User: The target is a bacterial polymerase nucleotidyl transferase domain-containing protein.

Target sequence: MTDQQTNDILIELKNKILQKYKLTEMRLFGSRARGDSGRHSDIDIFVRISDVNRATEEAVFDLAYETELAYNCLIDIFVFDDKALGGIHFWTPVYQNILREGLVI

Starting nanobody: EVQLVESGGGLVQPGGSLTLSCAASGFTSGLRTVAWYRQAPGKKRELVAGIYGRSLIDYMDSVKGRFTISRDNAKNSVYLQMNSLRAEDTAVYYCAASTSILFGPDYWGQGTLVTVSS

The predicted pose of the binder on its target:
């Protein structure tokens, strides 16, 4: 998969999420953001959406799955809200890594 | 419905090692997280280690460098390798899973007892 194809996929997914939700941040992270991906590498995506609940999270997972089918790619998508980013959970170290490596889309 | 069955608990001396296993069955394709929790007598159940999405892993601070969580998707199994065991690791260990990254767990195993005797 080319860098242009990855970017097209990300923009399409971003626009689909924006149609239904208050998406405040989207980042590509992991090996594709670092530039050391192979052809089998996941597209690792972080999204921040206001007021996430299970239905929101599930809907975003469904959009990512539709995108996987449409482009024959593998997406690993992580959906957070503002409250989760400030918690004691493991997410603070993960989020700092995303900030360090991640590319704003 | 997902069923989780733990195994591998037992009695071990301080400094020793154990490997816990968790076999998952049922509709596992929707699971987004798998994790190990533990509960010592008189304590709240606490998250020990988790795998989120395909490969994002986190550990509680007290087990970092000693415990390793892993998953074998072909076998629908999750493992916790526990090294350099200490008395404070004594607990019932539970496998847990969820269809969500932020919410859950949705499914719990029955637990396996780990006793580290001094």
């Amino acid at each position: 998969m080319t860098d242009q194809q990855t970017n097209d996929i990300l923009i399409e997914l971003k626009n689909k999420i924006l149609q239904k939700y208050k998406l405040t941040e989207m980042r590509l992270f992991g090996s594709r953001a670092r530039g050391d991906s192979g052809r089998h590498s996941d597209i690792d995506i972080f999204v921040r959406i206001s007021d996430v609940n299970r239905a929101t999270e599930e809907a975003v997972f469904d959009l990512a799955y539709e995108t996987e089918l449409a482009y024959n790619c593998l997406i690993d998508i992580f959906v957070f809200d503002d409250k989760a980013l400030g918690g004691i959970h493991f997410w603070t170290p993960v989020y700092q890594n995303i900030l360090r490596e991640g590319l704003v889309i | 419905e997902v069923q989780l069955v733990e195994s591998g608990g037992g009695l071990v001396q301080p400094g020793g090692s154990l490997t816990l296993s968790c076999a998952a069955s049922g509709f596992t394709s929707g699971l987004r997280t798998v994790a190990w929790y533990r509960q010592a007598p008189g304590k709240k159940r606490e998250l020990v280690a988790g795998i989120y999405g395909r490969s994002l892993i986190d550990y509680m601070d007290s087990v970092k460098g000693r415990f390793t969580i892993s998953r074998d998707n072909a076998k629908n199994s999750v493992y916790l390798q526990m090294n350099s065991l200490r008395a404070e690791d004594t607990a019932v260990y539970y496998c847990a899973a969820s269809t969500s990254i932020l919410f859950g767990p949705d499914y719990w195993g029955q637990g396996t007892l780990v006793t580290v005797s001094s």

Reply: All structures and binding effects discussed here come from computation rather than experiment.

User: Numbering each chain sequentially, what happens on changing the binder's CDR3 leucine 102 to tryptophan and phenylalanine 103 to leucine?

Reply: The mutant greatly underperforms in silico. Originally, Leu102 rests against target Val52, Val79 and Phe80, and Phe103 against target Val52, Asn53 and Arg54. The mutant cannot be placed reliably, and neither mutation can be blamed alone.

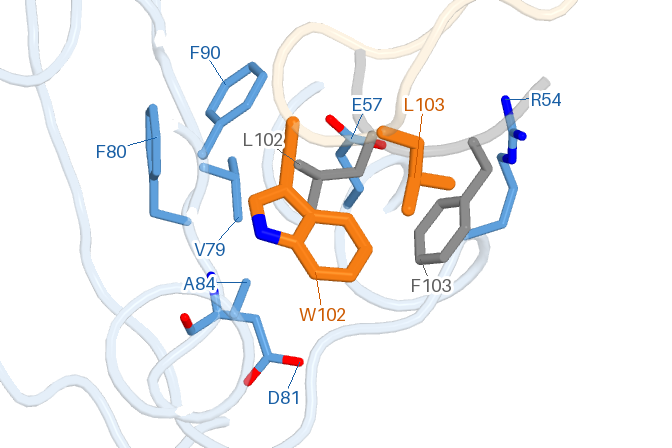
Binder positions 102 and 103 change from leucine and phenylalanine (gray) to tryptophan and leucine (orange), near target Arg54 and Phe80 (blue). Each close-up shows one of several predicted models, with close polar atoms joined by dashes; only those that persist from model to model count as bonds in the text.

User: What about arginine 32 to isoleucine, in CDR1?

Reply: This is a poorer predicted binder. Both side chains touch target Phe61, so the contacts leave the decline unexplained.

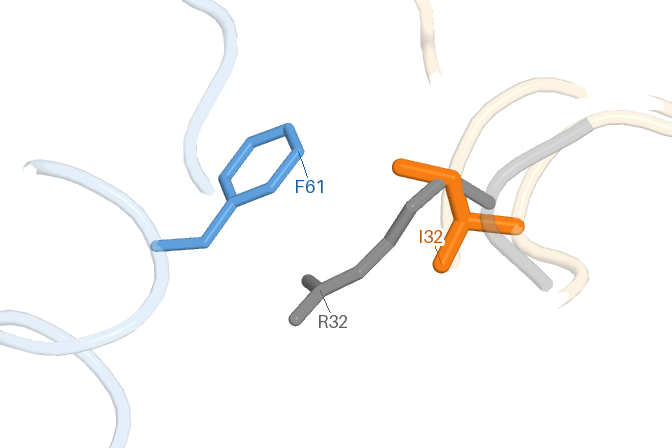
Binder arginine 32 to isoleucine, beside target Phe61.

User: And arginine 32 to phenylalanine, with CDR3 threonine 99 to leucine?

Reply: The pair is expected to reduce affinity. Residue 32 trades target Phe61 for Phe78, while residue 99 only grazes target Arg54 and Phe61 either way. Adding hydrophobic side chains here apparently offers no advantage.

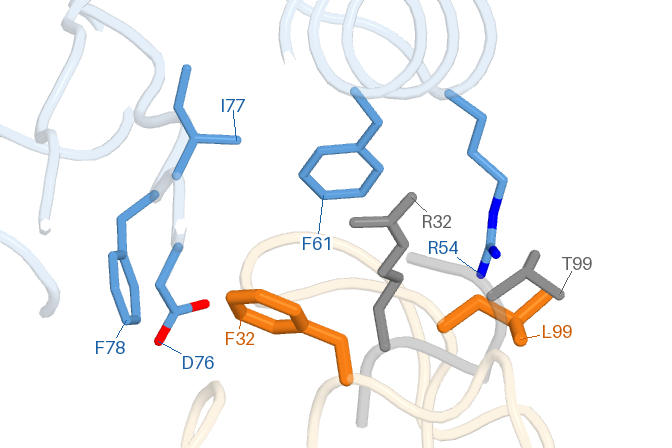
Binder arginine 32 to phenylalanine and threonine 99 to leucine, near target Arg54, Phe61 and Phe78.

User: Arginine 32 to serine, with phenylalanine 103 to tyrosine?

Reply: This is a far poorer predicted binder. Serine shortens the side chain that met target Phe61, and tyrosine adds a hydroxyl to the ring that met target Val52, Asn53 and Arg54. The modelled complex is too uncertain to reveal new contacts.

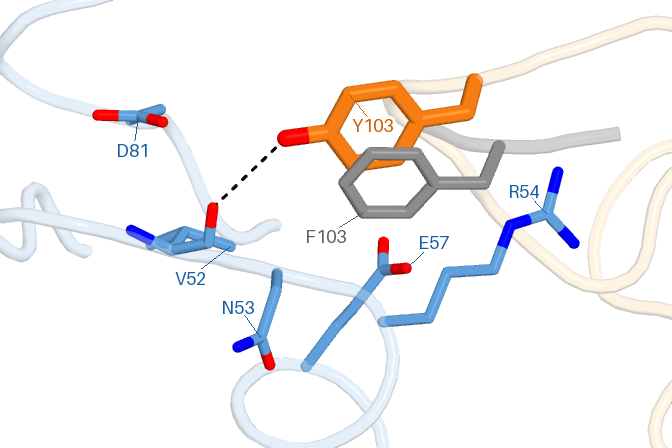
Binder phenylalanine 103 to tyrosine, near target Val52, Asn53 and Arg54.

User: How about CDR2 tyrosine 52 to phenylalanine, with leucine 102 to isoleucine?

Reply: This mutant outperforms the start in silico and becomes the baseline. Phe52 keeps the contacts with target Phe90 and Trp91, suggesting that this aromatic patch needs no hydroxyl. Ile102 retains target Val52 and Phe80 and gains Ala84, but loses Val79 and a backbone hydrogen bond to Glu57. Either mutation could account for the gain.

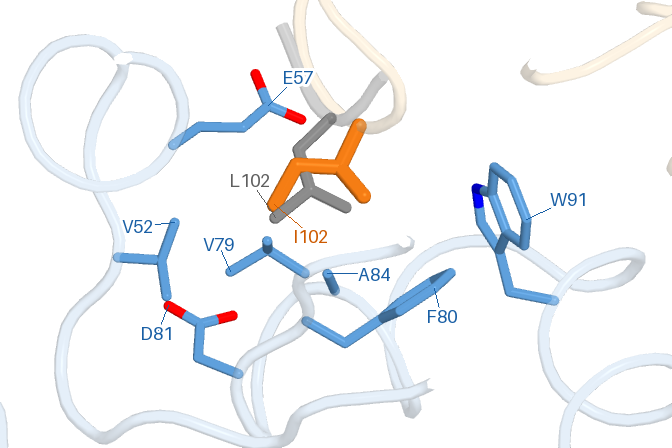
Binder leucine 102 to isoleucine, near target Val52, Phe80 and Ala84.

User: Aspartate 106 to lysine, in CDR3?

Reply: It underperforms the baseline in silico. Asp106 forms a salt bridge with target Arg54, whereas lysine finds no lasting partner. Binder Thr99 also loses its hydrogen bond to that arginine, and binder Asp58 its contact with target Val94. A negative charge probably suits the arginine better.

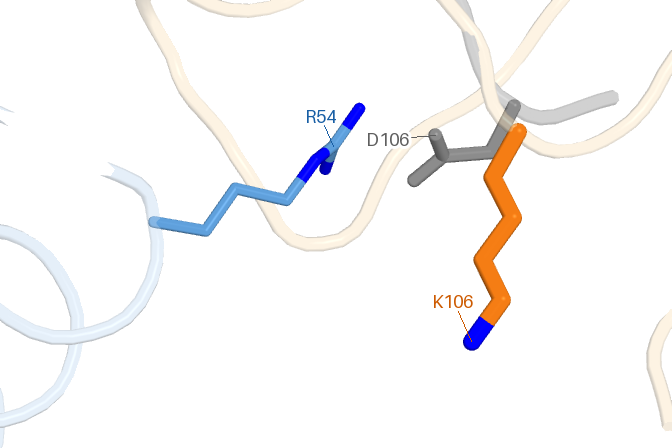
Binder aspartate 106 to lysine, beside target Arg54.

User: What does aspartate 58 to glutamine do in CDR2?

Reply: It is expected to enhance affinity, and joins the baseline. Both residues lie against target Phe90 and Val94. With the partners unchanged, a plausible reason is that a neutral amide tolerates this nonpolar surface better than a charged carboxylate.

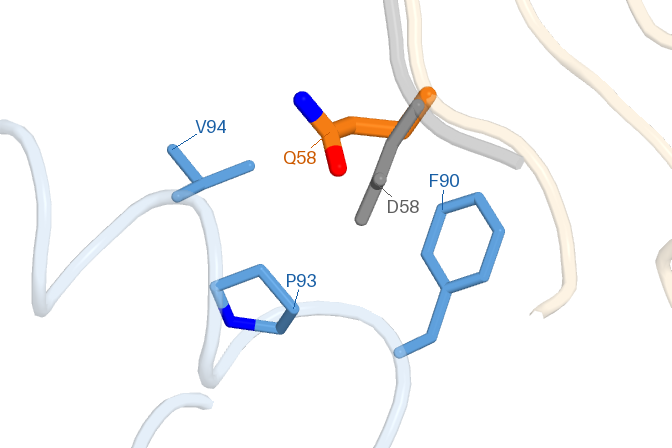
Binder aspartate 58 to glutamine, near target Phe90, Pro93 and Val94.

User: And phenylalanine 103 to valine?

Reply: Predicted affinity falls sharply. Valine still touches target Arg54 but loses Val52 and Asn53, probably because it is too short to span the surface the ring covers.

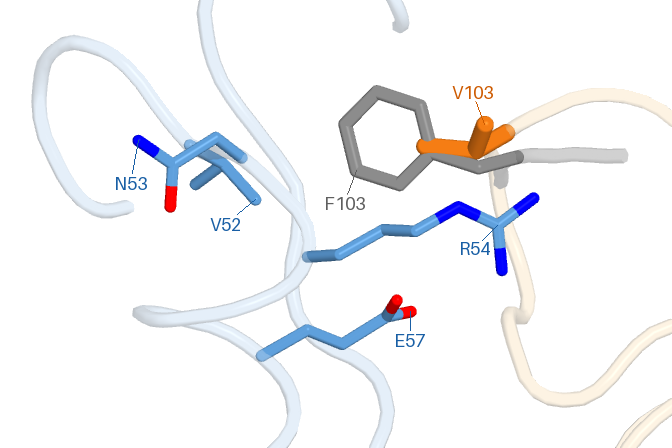
Binder phenylalanine 103 to valine, near target Val52, Asn53 and Arg54.

User: Isoleucine 102 to valine, with phenylalanine 103 to asparagine?

Reply: The mutant underperforms by a wide margin in silico. In the baseline, Ile102 meets target Phe80 and Ala84, while Phe103 covers target Val52 through Arg54. Both mutations remove nonpolar surface, which may matter, but no dependable binding arrangement emerges.

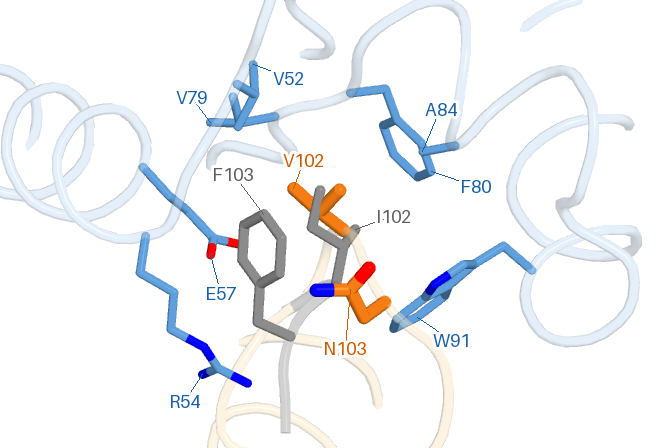
Binder isoleucine 102 to valine and phenylalanine 103 to asparagine, near target Val52, Arg54 and Phe80.

User: What about serine 55 to phenylalanine, in CDR2?

Reply: That gives a poorer predicted binder. Serine only brushes target Asp42 and Asp76, while the ring presses against Asp42, likely an unsuitable partner for a large hydrophobic group.

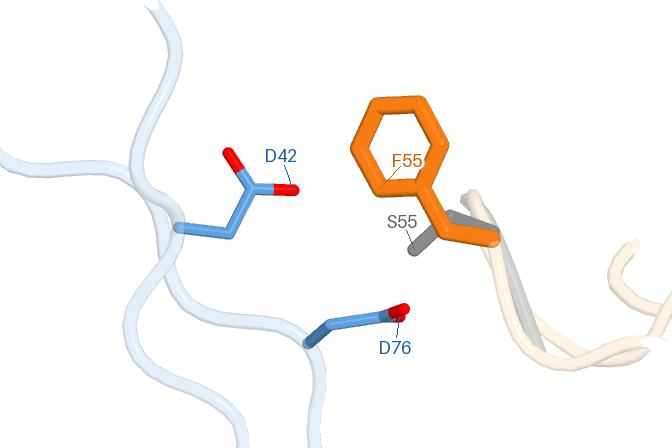
Binder serine 55 to phenylalanine, near target Asp42 and Asp76.

User: Threonine 99 to arginine?

Reply: Predicted affinity is about the same, so the baseline stays. A hydrogen bond to target Arg54 gives way to glancing contacts with target Glu58 and Phe61, suggesting that the bond is dispensable.

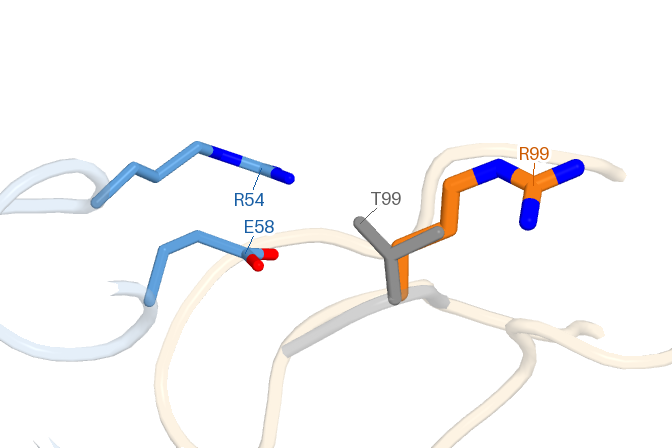
Binder threonine 99 to arginine, near target Arg54 and Glu58.

User: And glutamine 58 to aspartate, with isoleucine 102 to glycine?

Reply: Together they are expected to reduce affinity greatly. Asp58 loses target Phe90 and merely skims Pro93 and Val94. Gly102 gives up target Phe80 and Ala84, and binder Thr99 loses its hydrogen bond. New backbone hydrogen bonds, from Gly102 to target Glu57 and binder Gly104 to target Arg54, apparently cannot compensate.

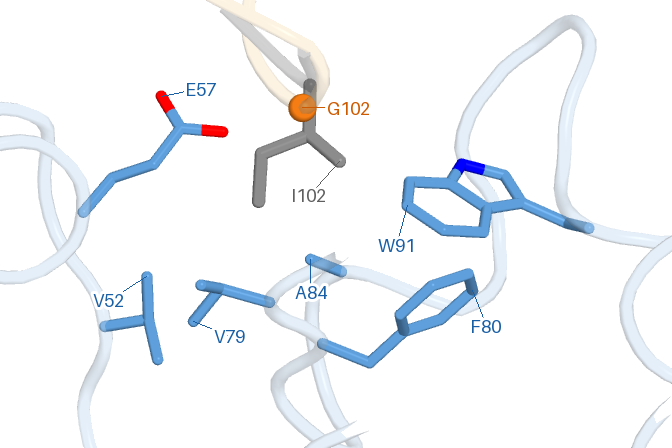
Binder isoleucine 102 to glycine, near target Glu57, Phe80 and Ala84.

User: How about CDR2 glycine 53 to asparagine, with CDR3 isoleucine 101 to tyrosine?

Reply: This is a much poorer predicted binder. Tyr101 keeps isoleucine's backbone bond to target Glu57 and contacts with Phe61 and Phe78, but loses Trp91. Both new residues hydrogen-bond to target Asp76, which Gly53 hardly touched. Meanwhile, the binder's Arg54 loses its backbone bond and packing there, shifting to target Asp42. The new bonds may displace better interactions.

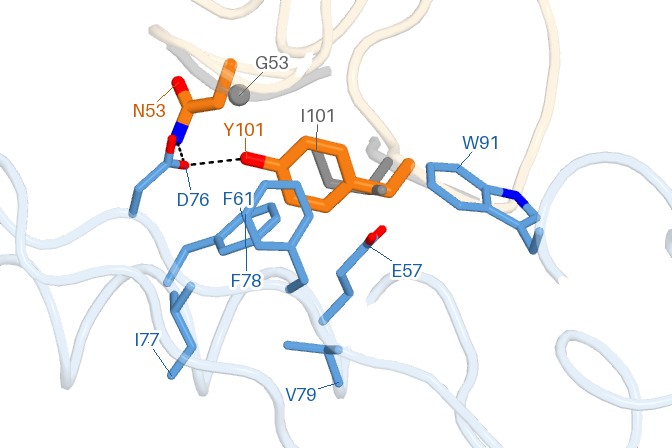
Binder isoleucine 101 to tyrosine and glycine 53 to asparagine, near target Phe61, Asp76 and Trp91.

User: Threonine 99 to methionine?

Reply: It roughly matches the baseline in silico and is not kept. Methionine drops the hydrogen bond to target Arg54 and only grazes that residue and Phe61, again suggesting a tolerant position.

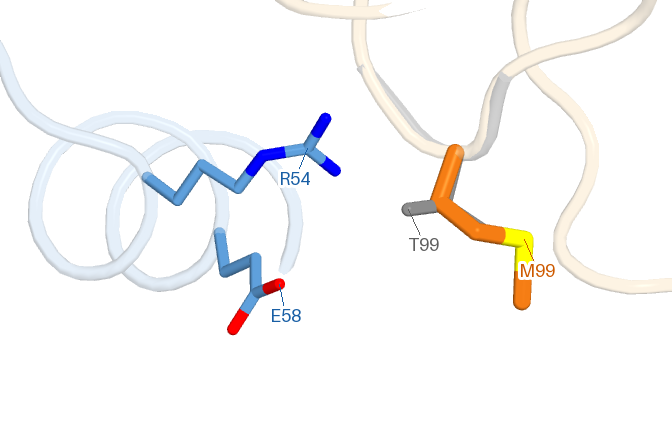
Binder threonine 99 to methionine, near target Arg54 and Glu58.

User: Isoleucine 101 to threonine, with isoleucine 102 to glycine?

Reply: A large reduction in affinity is expected. Thr101 still touches target Phe61 and Phe78 and adds hydrogen bonds to Glu57, Trp91 and the Val79 backbone, while Gly102's backbone bonds to target Glu57. However, these positions lose their packing against target Trp91, Phe80 and Ala84. Elsewhere, binder Phe52 and Leu56 gain contacts, while binder Leu47 and Gln58 leave target Phe90. Polar bonds seem a poor substitute for the isoleucines' hydrophobic bulk.

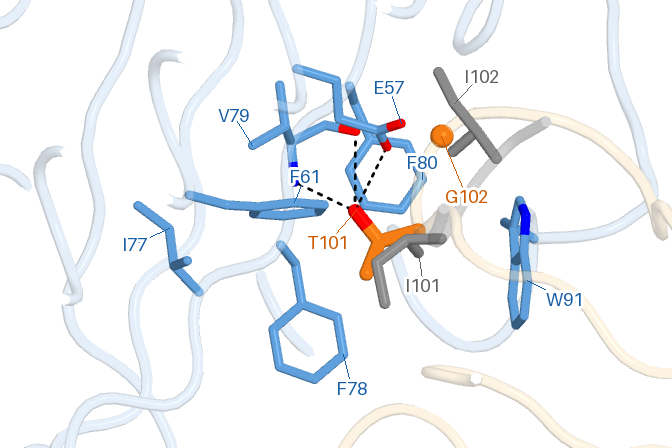
Binder isoleucine 101 to threonine and isoleucine 102 to glycine, near target Glu57, Phe80 and Trp91.

User: And glutamine 58 to leucine, with CDR3 glycine 104 to asparagine?

Reply: The mutant underperforms in silico. Leu58 keeps target Phe90 and Val94 and adds Trp91. Asn104 turns a faint contact with target Arg54 into a backbone hydrogen bond, and binder Ile102 gains one to target Glu57. These added contacts do not explain the decline.

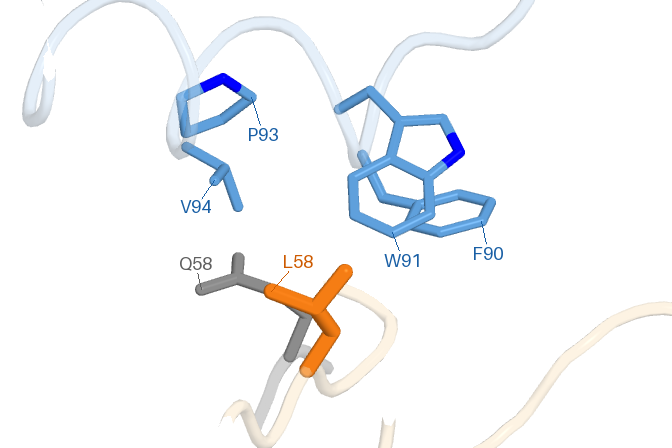
Binder glutamine 58 to leucine, near target Phe90, Trp91 and Val94.

User: Which design comes out best overall?

Reply: The baseline carrying tyrosine 52 to phenylalanine, aspartate 58 to glutamine and leucine 102 to isoleucine. It is a far better predicted binder than the start, with a confidently modelled interface.

Final sequence: EVQLVESGGGLVQPGGSLTLSCAASGFTSGLRTVAWYRQAPGKKRELVAGIFGRSLIQYMDSVKGRFTISRDNAKNSVYLQMNSLRAEDTAVYYCAASTSIIFGPDYWGQGTLVTVSS

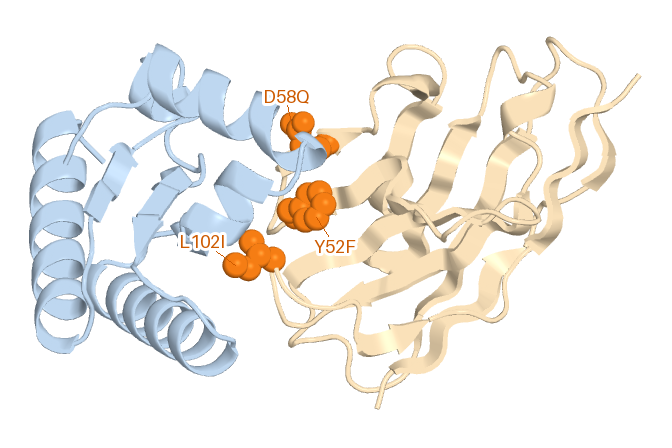
The final complex, with the target pale blue, the binder pale orange and the mutated side chains as orange spheres.

User: What does this target want from a binder?

Reply: The predictions favor a hydrophobic CDR3 stretch: Ile101 against target Phe61, Phe78 and Trp91, Ile102 against target Phe80 and Ala84, and Phe103 across target Val52, Asn53 and Arg54. Around it, binder Ser100 and the Ile101 backbone bond to target Glu57, and acidic binder Asp106 pairs with target Arg54.

They also favor aromatic Phe52 and neutral Gln58 on the binder, both facing target Phe90, and keeping binder Arg32 against target Phe61. The binder's Arg54 engages target Glu68, Ile75 and Asp76, while binder position 99 tolerates arginine or methionine.

Binder changes they disfavor include shrinking residue 103, a positive charge at 106 and a bulky ring at 55. Paired mutations also caution against polar residues at 101 and glycine or tryptophan at 102. Extra hydrogen bonds do not by themselves ensure better predicted binding.